User: The site is a mostly helical surface where greasy and aromatic side chains lie among acids and amides, so a binder has to cover the former while leaving the latter with polar partners. The target is a RelE/ParE family toxin from Chitinophagaceae, and the binder is an antibody Fv.

Target: MASKPKEIIVSPLAAKDLDELYHYLQSEFEQIAVEKFNKKWISFLAVIATHPRLFPILNKQKNLRKYAIHPKTLIVYKPSVRAIEIVTVFNNRQNPKNLKLLISRKK

Starting binder: VH: EVKLDETGGGLVQPGRPMKLSCVASGFTFSDYWMNWVRQSPEKGLEWVAQIRSKKNNYETYYSDSVKGRFTISRDDSKSSVYLQMNNLRAEDMGIYYCTSRKNGFDYWGQGTLVTVSA VL: DVVMTQTPLSLPVSLGDQASISCRSSQSSVKLPLSGFLHWYLQKPGQSPKLLIYKTSKRASGVPDRFSGSGSGTDFTLKISRVEAEDLGVYFCSQTLIHPRTFGGGTKLEIK

Computed backbone of the complex, before any changes:
């Protein structure tokens, strides 16, 4: 595995999802939950940057893959030749429409 | 209502030790993480050390600039946090604040001045 | 550690002027949302820092509405619409997203 890491791009939708998730973590669980999520997030990005196809396929036609970073939190990403796009961060508590969008819409 | 009161600062020669103390009141001290933050004209505000609660096994963390020289500790029965500073250097000079953070707000003490001069 | 860069370092004003202070973060490489964790403090002479604005734009209790904060990504701004004498002092931005918390270098708001 000598290839250089791919660039990570966070979509506007994923950025909004992360902001909502962090607000929730801070209001409910304080700083330790934020710190725990930060570690998992950084580790996840490092892994997919070098192994973009490691995690299960969510949608083969749209080239979407999924990773459960936490039992209630699903990251959907799209590897490409040049980069990896974080498409959405689906939280069962707040984001049912994001899953519907992934199933029903193009790009 | 919440009060943090730092003591123990003063003049110290390079290489010498000093111990700072901070006494807290107005909140359940044993549940909170406590920090030292220092302020100098050259570097501004700079986090120094943290000690977590008993629930978090009293874990300690240090900035790289002080690691190996400074030791943070606490005594929950006295609602107090301490900073033992060994081998002080000129770059350690500044006002030292003890701080705690809750729900988007933090409390700072008045600070205690540490002057390092030959 | 996340580096916070403030500009300007000194901001001379006349009373009644509008003032604007910028804060920029180094944390973009980790792709995390900073706006919920970006705060502003005012330190008046002889006092400890006091919270002024939290989560980019929310005023702390008792802070007048002439203070406003904005920004996203890595770039954040504090504005004072009409500077009053009680506003003079040093302003700091701070981030609390990634431990350890870090602070900007400060901006001294002073009379011309």
């Amino acid at each position: 595995m000598a290839s250089k890491p791919k660039e990570i791009i966070v979509s506007p939708l994923a950025a909004k999802d992360l902001d909502e998730l962090y607000h929730y973590l801070q209001s409910e669980f304080e700083q330790i939950a934020v710190e725990k999520f930060n570690k998992k997030w950084i580790s996840f990005l490092a892994v997919i940057a070098t192994h973009p196809r490691l995690f299960p396929i969510l949608n083969k036609q749209k080239n979407l893959r999924k990773y459960a970073i936490h039992p209630k939190t699903l990251i959907v990403y799209k590897p490409s030749v040049r980069a990896i796009e974080i498409v959405t961060v689906f939280n069962n508590r707040q984001n049912p429409k994001n899953l519907k969008l992934l199933i029903s819409r193009k790009k | 209502e919440v009060k943090l009161d730092e003591t123990g600062g003063g003049l110290v020669q390079p290489g010498r030790p000093m111990k700072l103390s901070c006494v807290a009141s107005g909140f359940t001290f044993s549940d909170y993480w406590m920090n030292w933050v220092r302020q100098s004209p050259e570097k501004g505000l700079e986090w120094v050390a943290q000690i977590r609660s008993k629930k978090n096994n009293y874990e300690t963390y240090y900035s790289d600039s002080v690691k190996g020289r400074f030791t943070i500790s606490r005594d929950d029965s006295k609602s107090s946090v301490y900073l033992q500073m060994n081998n002080l250097r000129a770059e350690d000079m500044g006002i030292y604040y003890c701080t705690s953070r809750k729900n988007g707000f933090d409390y700072w003490g008045q600070g205690t001045l540490v002057t390092v001069s030959a | 550690d996340v580096v916070m860069t403030q500009t300007p370092l000194s901001l001379p004003v006349s009373l009644g002027d509008q003032a604007s202070i910028s804060c920029r973060s180094s944390q973009s490489s980790v792709k995390l949302p900073l706006s919920g964790f970006l705060h502003w403090y005012l330190q008046k002479p002889g006092q400890s820092p006091k919270l002024l604005i939290y989560k980019t734009s929310k005023r702390a209790s008792g802070v007048p509405d002439r203070f406003s904060g904005s920004g996203s990504g890595t770039d954040f701004t504090l504005k004072i619409s009409r500077v009053e004498a009680e506003d003079l002092g040093v302003y700091f931005c701070s981030q609390t997203l990634i431990h350890p918390r870090t602070f900007g270098g400060g901006t001294k708001l002073e009379i011309k």

How do they meet?

Reply: Every structure and binding outcome here is computed, not measured. Numbering runs sequentially along each chain; binder residues are marked heavy or light, and unmarked ones are the target's.

In CDR-L1, light K31 lies against I8, V10 and L45, light P33 against L18, D19 and Y22, and light F37 against Y22, Q26 and V34. Light L97 in CDR-L3 meets Y22 and N38. Heavy W33 covers Q31, I32 and E35, and heavy R52 forms a salt bridge with E35. Each mutant is compared with the template, the best design so far.

User: Is light R101Y likely to harm binding?

Reply: No, it is predicted to help, and becomes the template. Neither side chain at this CDR-L3 position keeps a steady target contact, so the effect is probably indirect. The backbones of light G36 and light T96 gain hydrogen bonds to Q26 and Q31 respectively, while heavy W33 leaves E35.

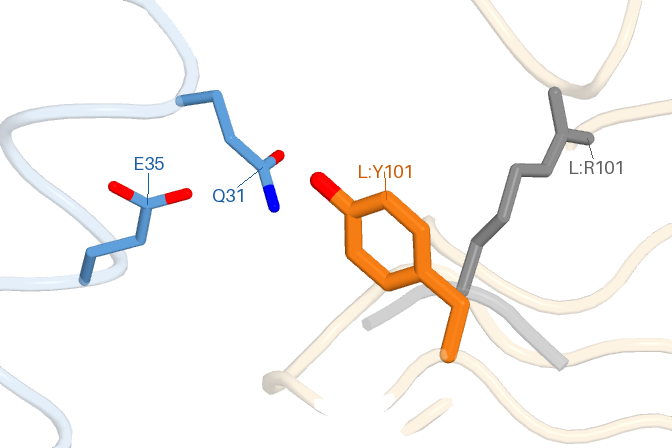
Light R101Y near Q31 and E35, with the old side chain gray, the new one orange and target residues blue. Dashes in these pictures mark polar contacts in a single prediction; the text counts only contacts that most of the models share.

User: Does light P33A strengthen the modelled hold?

Reply: No, predicted binding weakens. Alanine keeps L18 and Y22 but loses D19, and backbone hydrogen bonds from light V30 to W41 and light L97 to N38 disappear. Proline's ring probably both fills space and steadies the loop.

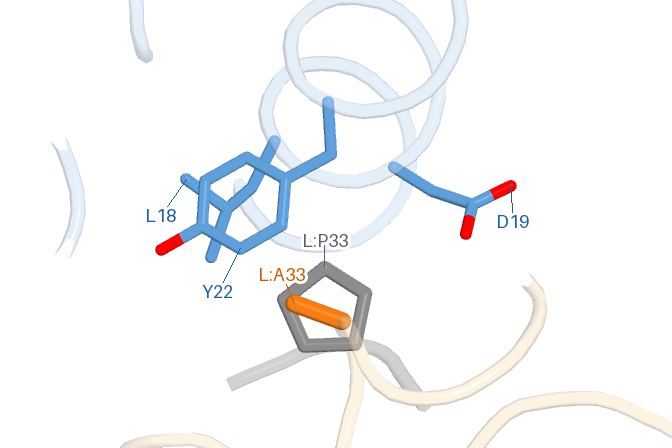
Light P33A with L18, D19 and Y22.

User: What does light F37I do to the complex's predicted strength?

Reply: It lowers it in the model. Phenylalanine spans Y22, Q26, Q31 and V34, whereas isoleucine only grazes Q26. A shorter, branched side chain apparently cannot replace the broad ring.

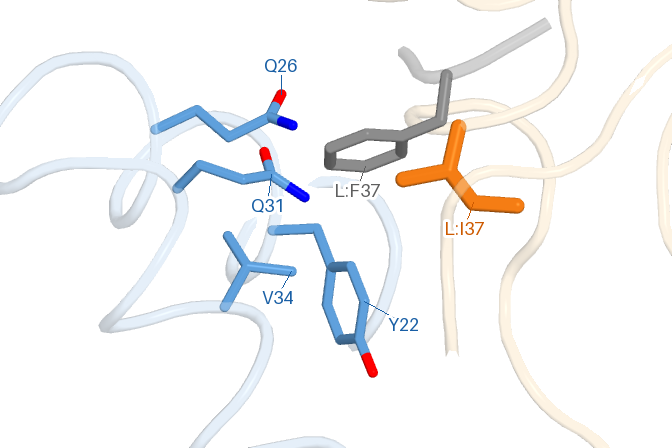
Light F37I with Y22, Q26, Q31 and V34.

User: True or false: light K31Y makes a weaker predicted binder.

Reply: False, it is predicted to be stronger and becomes the template. Lysine by now contacts only V10. Tyrosine covers V10, A15 and L18 and hydrogen-bonds to D19, while its backbone bonds to W41. Light S35 and light V30 give up their bonds to those residues, and light L32 replaces light V30 against I42. A ring with a polar tip seems suited to a greasy patch edged by an acid.

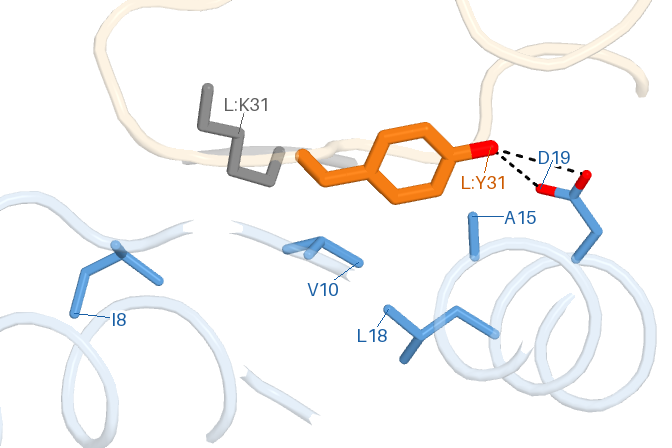
Light K31Y with I8, V10, A15, L18 and D19.

User: Is light T96D likely to hurt?

Reply: No, it is probably neutral, so the template stands. The backbone hydrogen bond to Q31 fades to a glancing contact, suggesting that this CDR-L3 bond is dispensable.

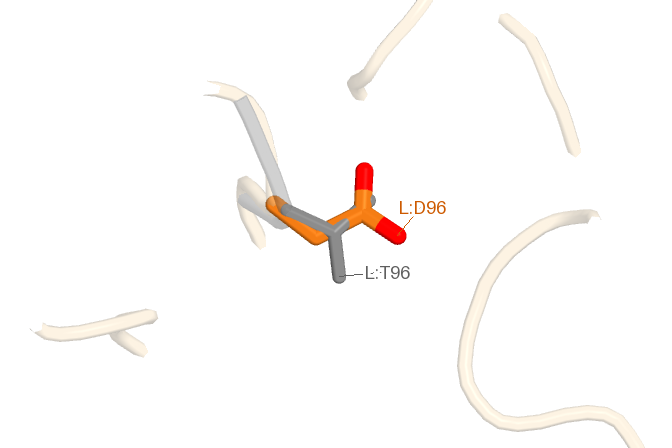
Light T96D, with no target residue close enough to draw.

User: Does heavy R52T tighten the predicted grip?

Reply: No, modelled binding gets much weaker. Threonine in CDR-H2 loses the salt bridge to E35 and finds no steady partner, and light G36 loses its bond to Q26. Gains elsewhere, including light F37 against Y22, apparently cannot replace the charge pair.

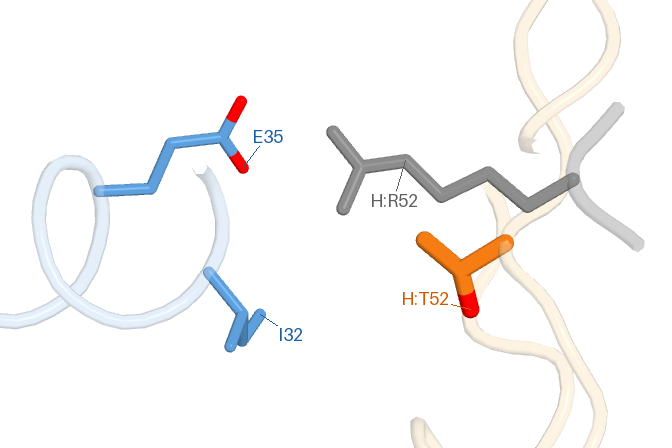
Heavy R52T with I32 and E35.

User: What is heavy R101P expected to do?

Reply: Nothing notable to predicted binding, and it is not kept. This CDR-H3 arginine only brushes Q31 and proline makes no steady contact, so there seems little to lose.

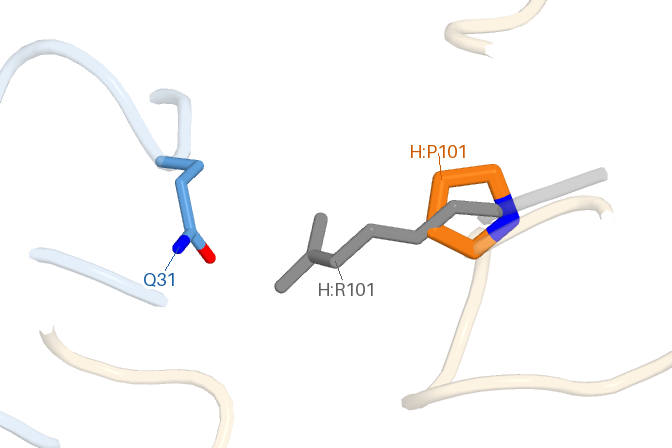
Heavy R101P with Q31.

User: True or false: heavy N56D weakens computed binding.

Reply: False; the prediction hardly shifts, and asparagine stays. Aspartate in CDR-H2 sits more firmly against I32, but that nonpolar side chain offers its charge no partner.

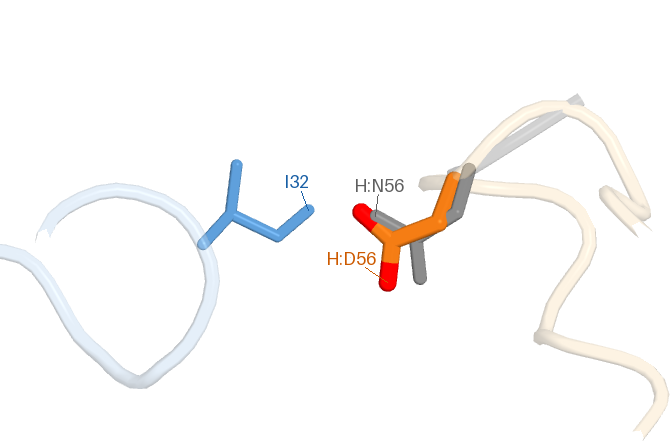
Heavy N56D with I32.

User: Is light P33G likely to be harmful?

Reply: Yes, the predicted loss is large. Glycine only skims L18, D19 and Y22, though light S35 regains its bond to D19. It falls further than alanine did, consistent with a need for both bulk and stiffness here.

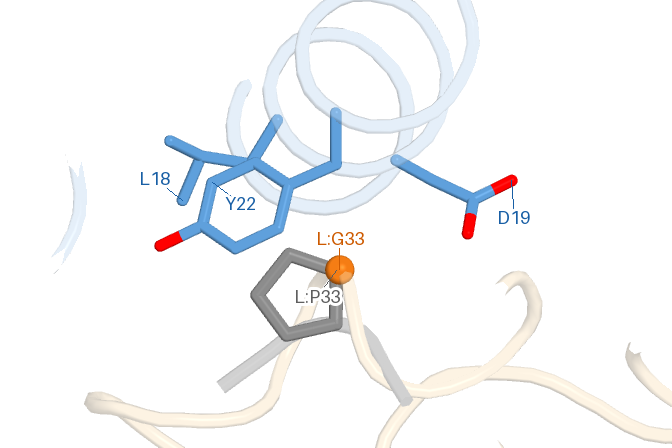
Light P33G with L18, D19 and Y22.

User: Does light L97F improve the modelled hold?

Reply: No, predicted binding drops sharply. Phenylalanine meets Y22 and N38 just as leucine does, and light K55 reaches Q26, but light Y31 loses its backbone bond to W41 and light L32 leaves I42. The larger ring may push CDR-L1 out of position.

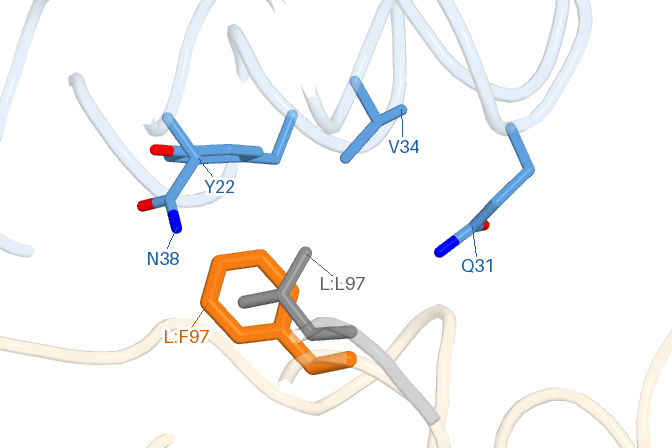
Light L97F with Y22, Q31, V34 and N38.

User: What does light L97N do to predicted strength?

Reply: The model shows little change, and leucine stays. Asparagine gives up Y22 but hydrogen-bonds to N38, with backbone bonds to Q31 and N38 too. These may offset light Y31 losing its bond to D19. Light V30 also takes over I42 from light L32.

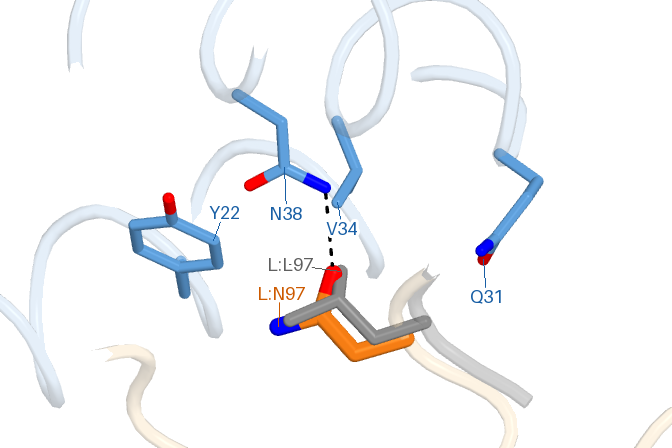
Light L97N with Y22, Q31, V34 and N38.

User: True or false: light Y31N is a weaker binder in the model.

Reply: True, it is predicted to be weaker. Asparagine retains only V10, losing A15, L18 and the bonds to D19 and W41, although light V30 picks up W41 again. It seems too short and polar for this patch.

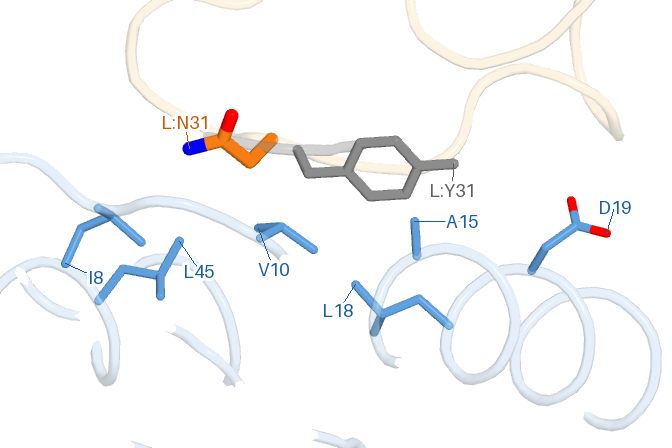
Light Y31N with I8, V10, A15, L18, D19 and L45.

User: Is light G36R likely to damage binding?

Reply: No, it is predicted to be neutral, and glycine stays. Arginine in CDR-L1 replaces the backbone bond to Q26 with hydrogen bonds to H23 and Q26, and rests against H23. The cost of ordering such a flexible side chain may cancel the gain.

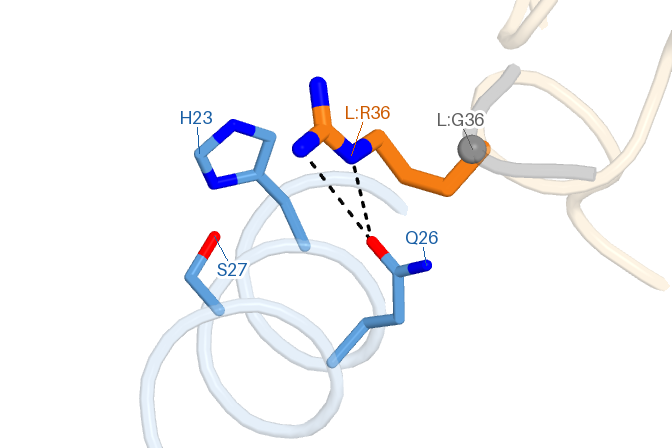
Light G36R with H23, Q26 and S27.

User: Does light I98F strengthen the predicted complex?

Reply: No, it is computed to be far weaker. Isoleucine in CDR-L3 lightly contacts N38 and I42, and phenylalanine presses against N38. Meanwhile light Y31 loses its bonds to D19 and W41, and light L32 leaves I42. Again, added bulk seems to unsettle CDR-L1.

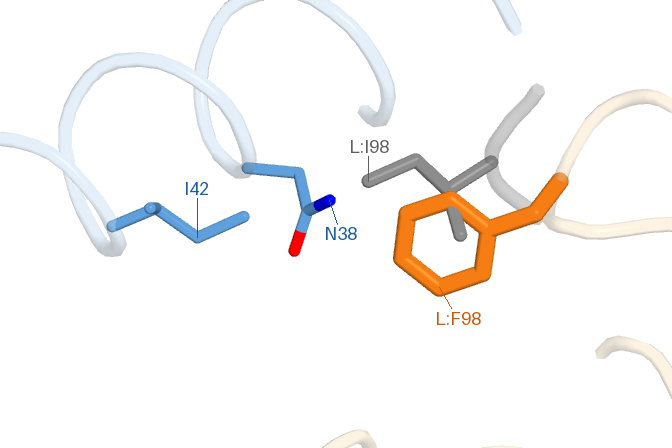
Light I98F with N38 and I42.

User: What does heavy R52I do to modelled binding?

Reply: It weakens it greatly in the prediction. Isoleucine merely grazes I32, the E35 salt bridge is gone, and light T96 loses its bond to Q31. With threonine faring similarly, arginine's charge and reach look important.

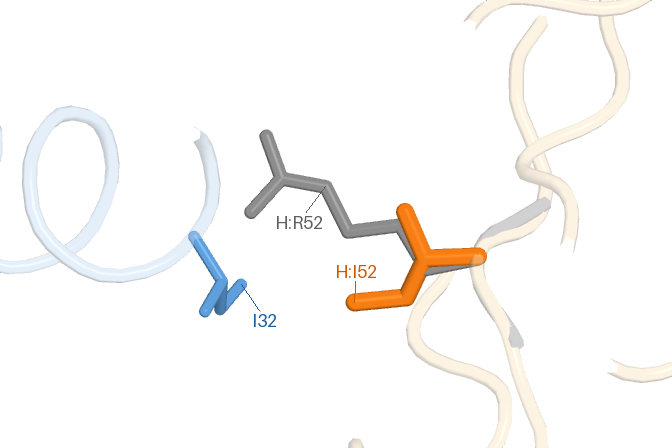
Heavy R52I with I32, the old binder laid onto the new pose.

User: True or false: light Y31L lowers predicted affinity.

Reply: True, predicted affinity falls. Leucine keeps V10, A15 and the backbone bond to W41 but misses L18 and cannot bond to D19, which returns to light S35. Hydrophobicity alone apparently does not match tyrosine's reach and hydroxyl.

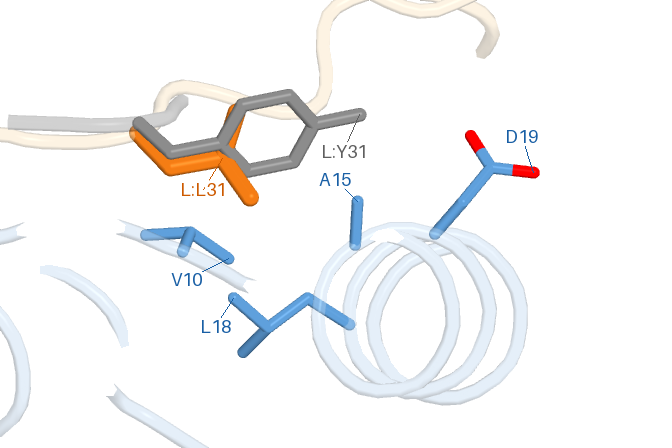
Light Y31L with V10, A15, L18 and D19.

User: Is heavy R101Y likely to be detrimental?

Reply: No, it is predicted to be beneficial and becomes the template. Where arginine only brushes Q31, tyrosine lies against it and hydrogen-bonds to it. Since proline changed little, the benefit probably comes from this new contact rather than from removing the charge.

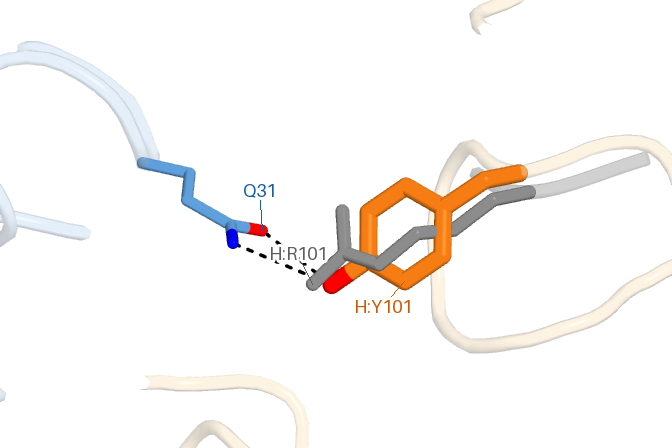
Heavy R101Y with Q31.

User: Does light L97Y strengthen the computed hold?

Reply: No, predicted binding becomes much weaker. Tyrosine keeps leucine's contacts with Y22 and N38 and adds hydrogen bonds to both, but light Y31 loses A15 and its D19 bond, and light P33 loses L18. As with phenylalanine, a ring here seems to cost CDR-L1 its fit.

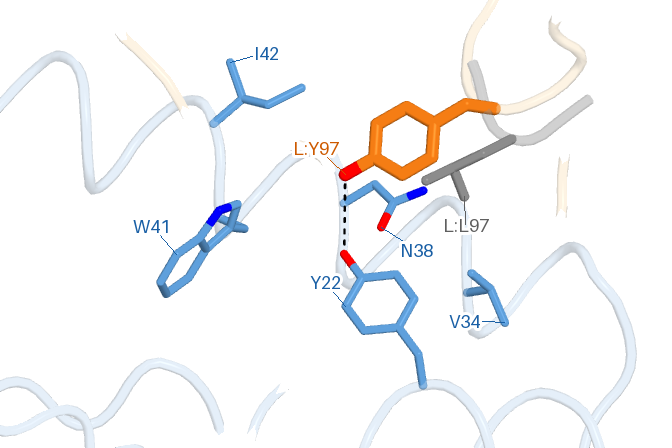
Light L97Y with Y22, V34, N38, W41 and I42.

User: Which design is best overall?

Reply: The one carrying light R101Y, light K31Y and heavy R101Y. It is predicted to bind far better than the start, with a confidently modelled interface.

Final binder: VH: EVKLDETGGGLVQPGRPMKLSCVASGFTFSDYWMNWVRQSPEKGLEWVAQIRSKKNNYETYYSDSVKGRFTISRDDSKSSVYLQMNNLRAEDMGIYYCTSYKNGFDYWGQGTLVTVSA VL: DVVMTQTPLSLPVSLGDQASISCRSSQSSVYLPLSGFLHWYLQKPGQSPKLLIYKTSKRASGVPDRFSGSGSGTDFTLKISRVEAEDLGVYFCSQTLIHPYTFGGGTKLEIK

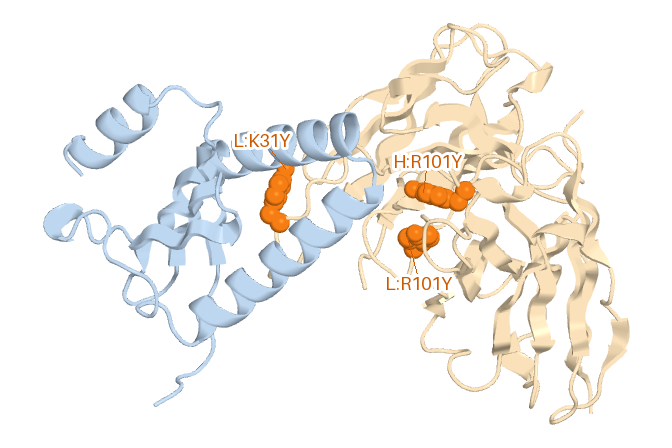
The final complex, with the target pale blue, the binder pale orange and side chains that differ from the start as orange spheres.

User: So what does this target want from a binder?

Reply: The predictions favor a closely fitted CDR-L1: tyrosine at light 31 to cover V10, A15 and L18 while bonding to D19, proline at light 33 against L18, D19 and Y22, and phenylalanine at light 37 over Q26, Q31 and V34. They also favor arginine at heavy 52 for E35, tyrosine at heavy 101 for Q31 and, apparently indirectly, tyrosine at light 101.

Light 97 accepts leucine or asparagine, and the mutations tried at light 36, light 96 and heavy 56 make little predicted difference. The models argue against shrinking light 31, 33 or 37, removing the E35 salt bridge, or placing aromatic rings at light 97 or 98, where extra local contact comes with losses in CDR-L1.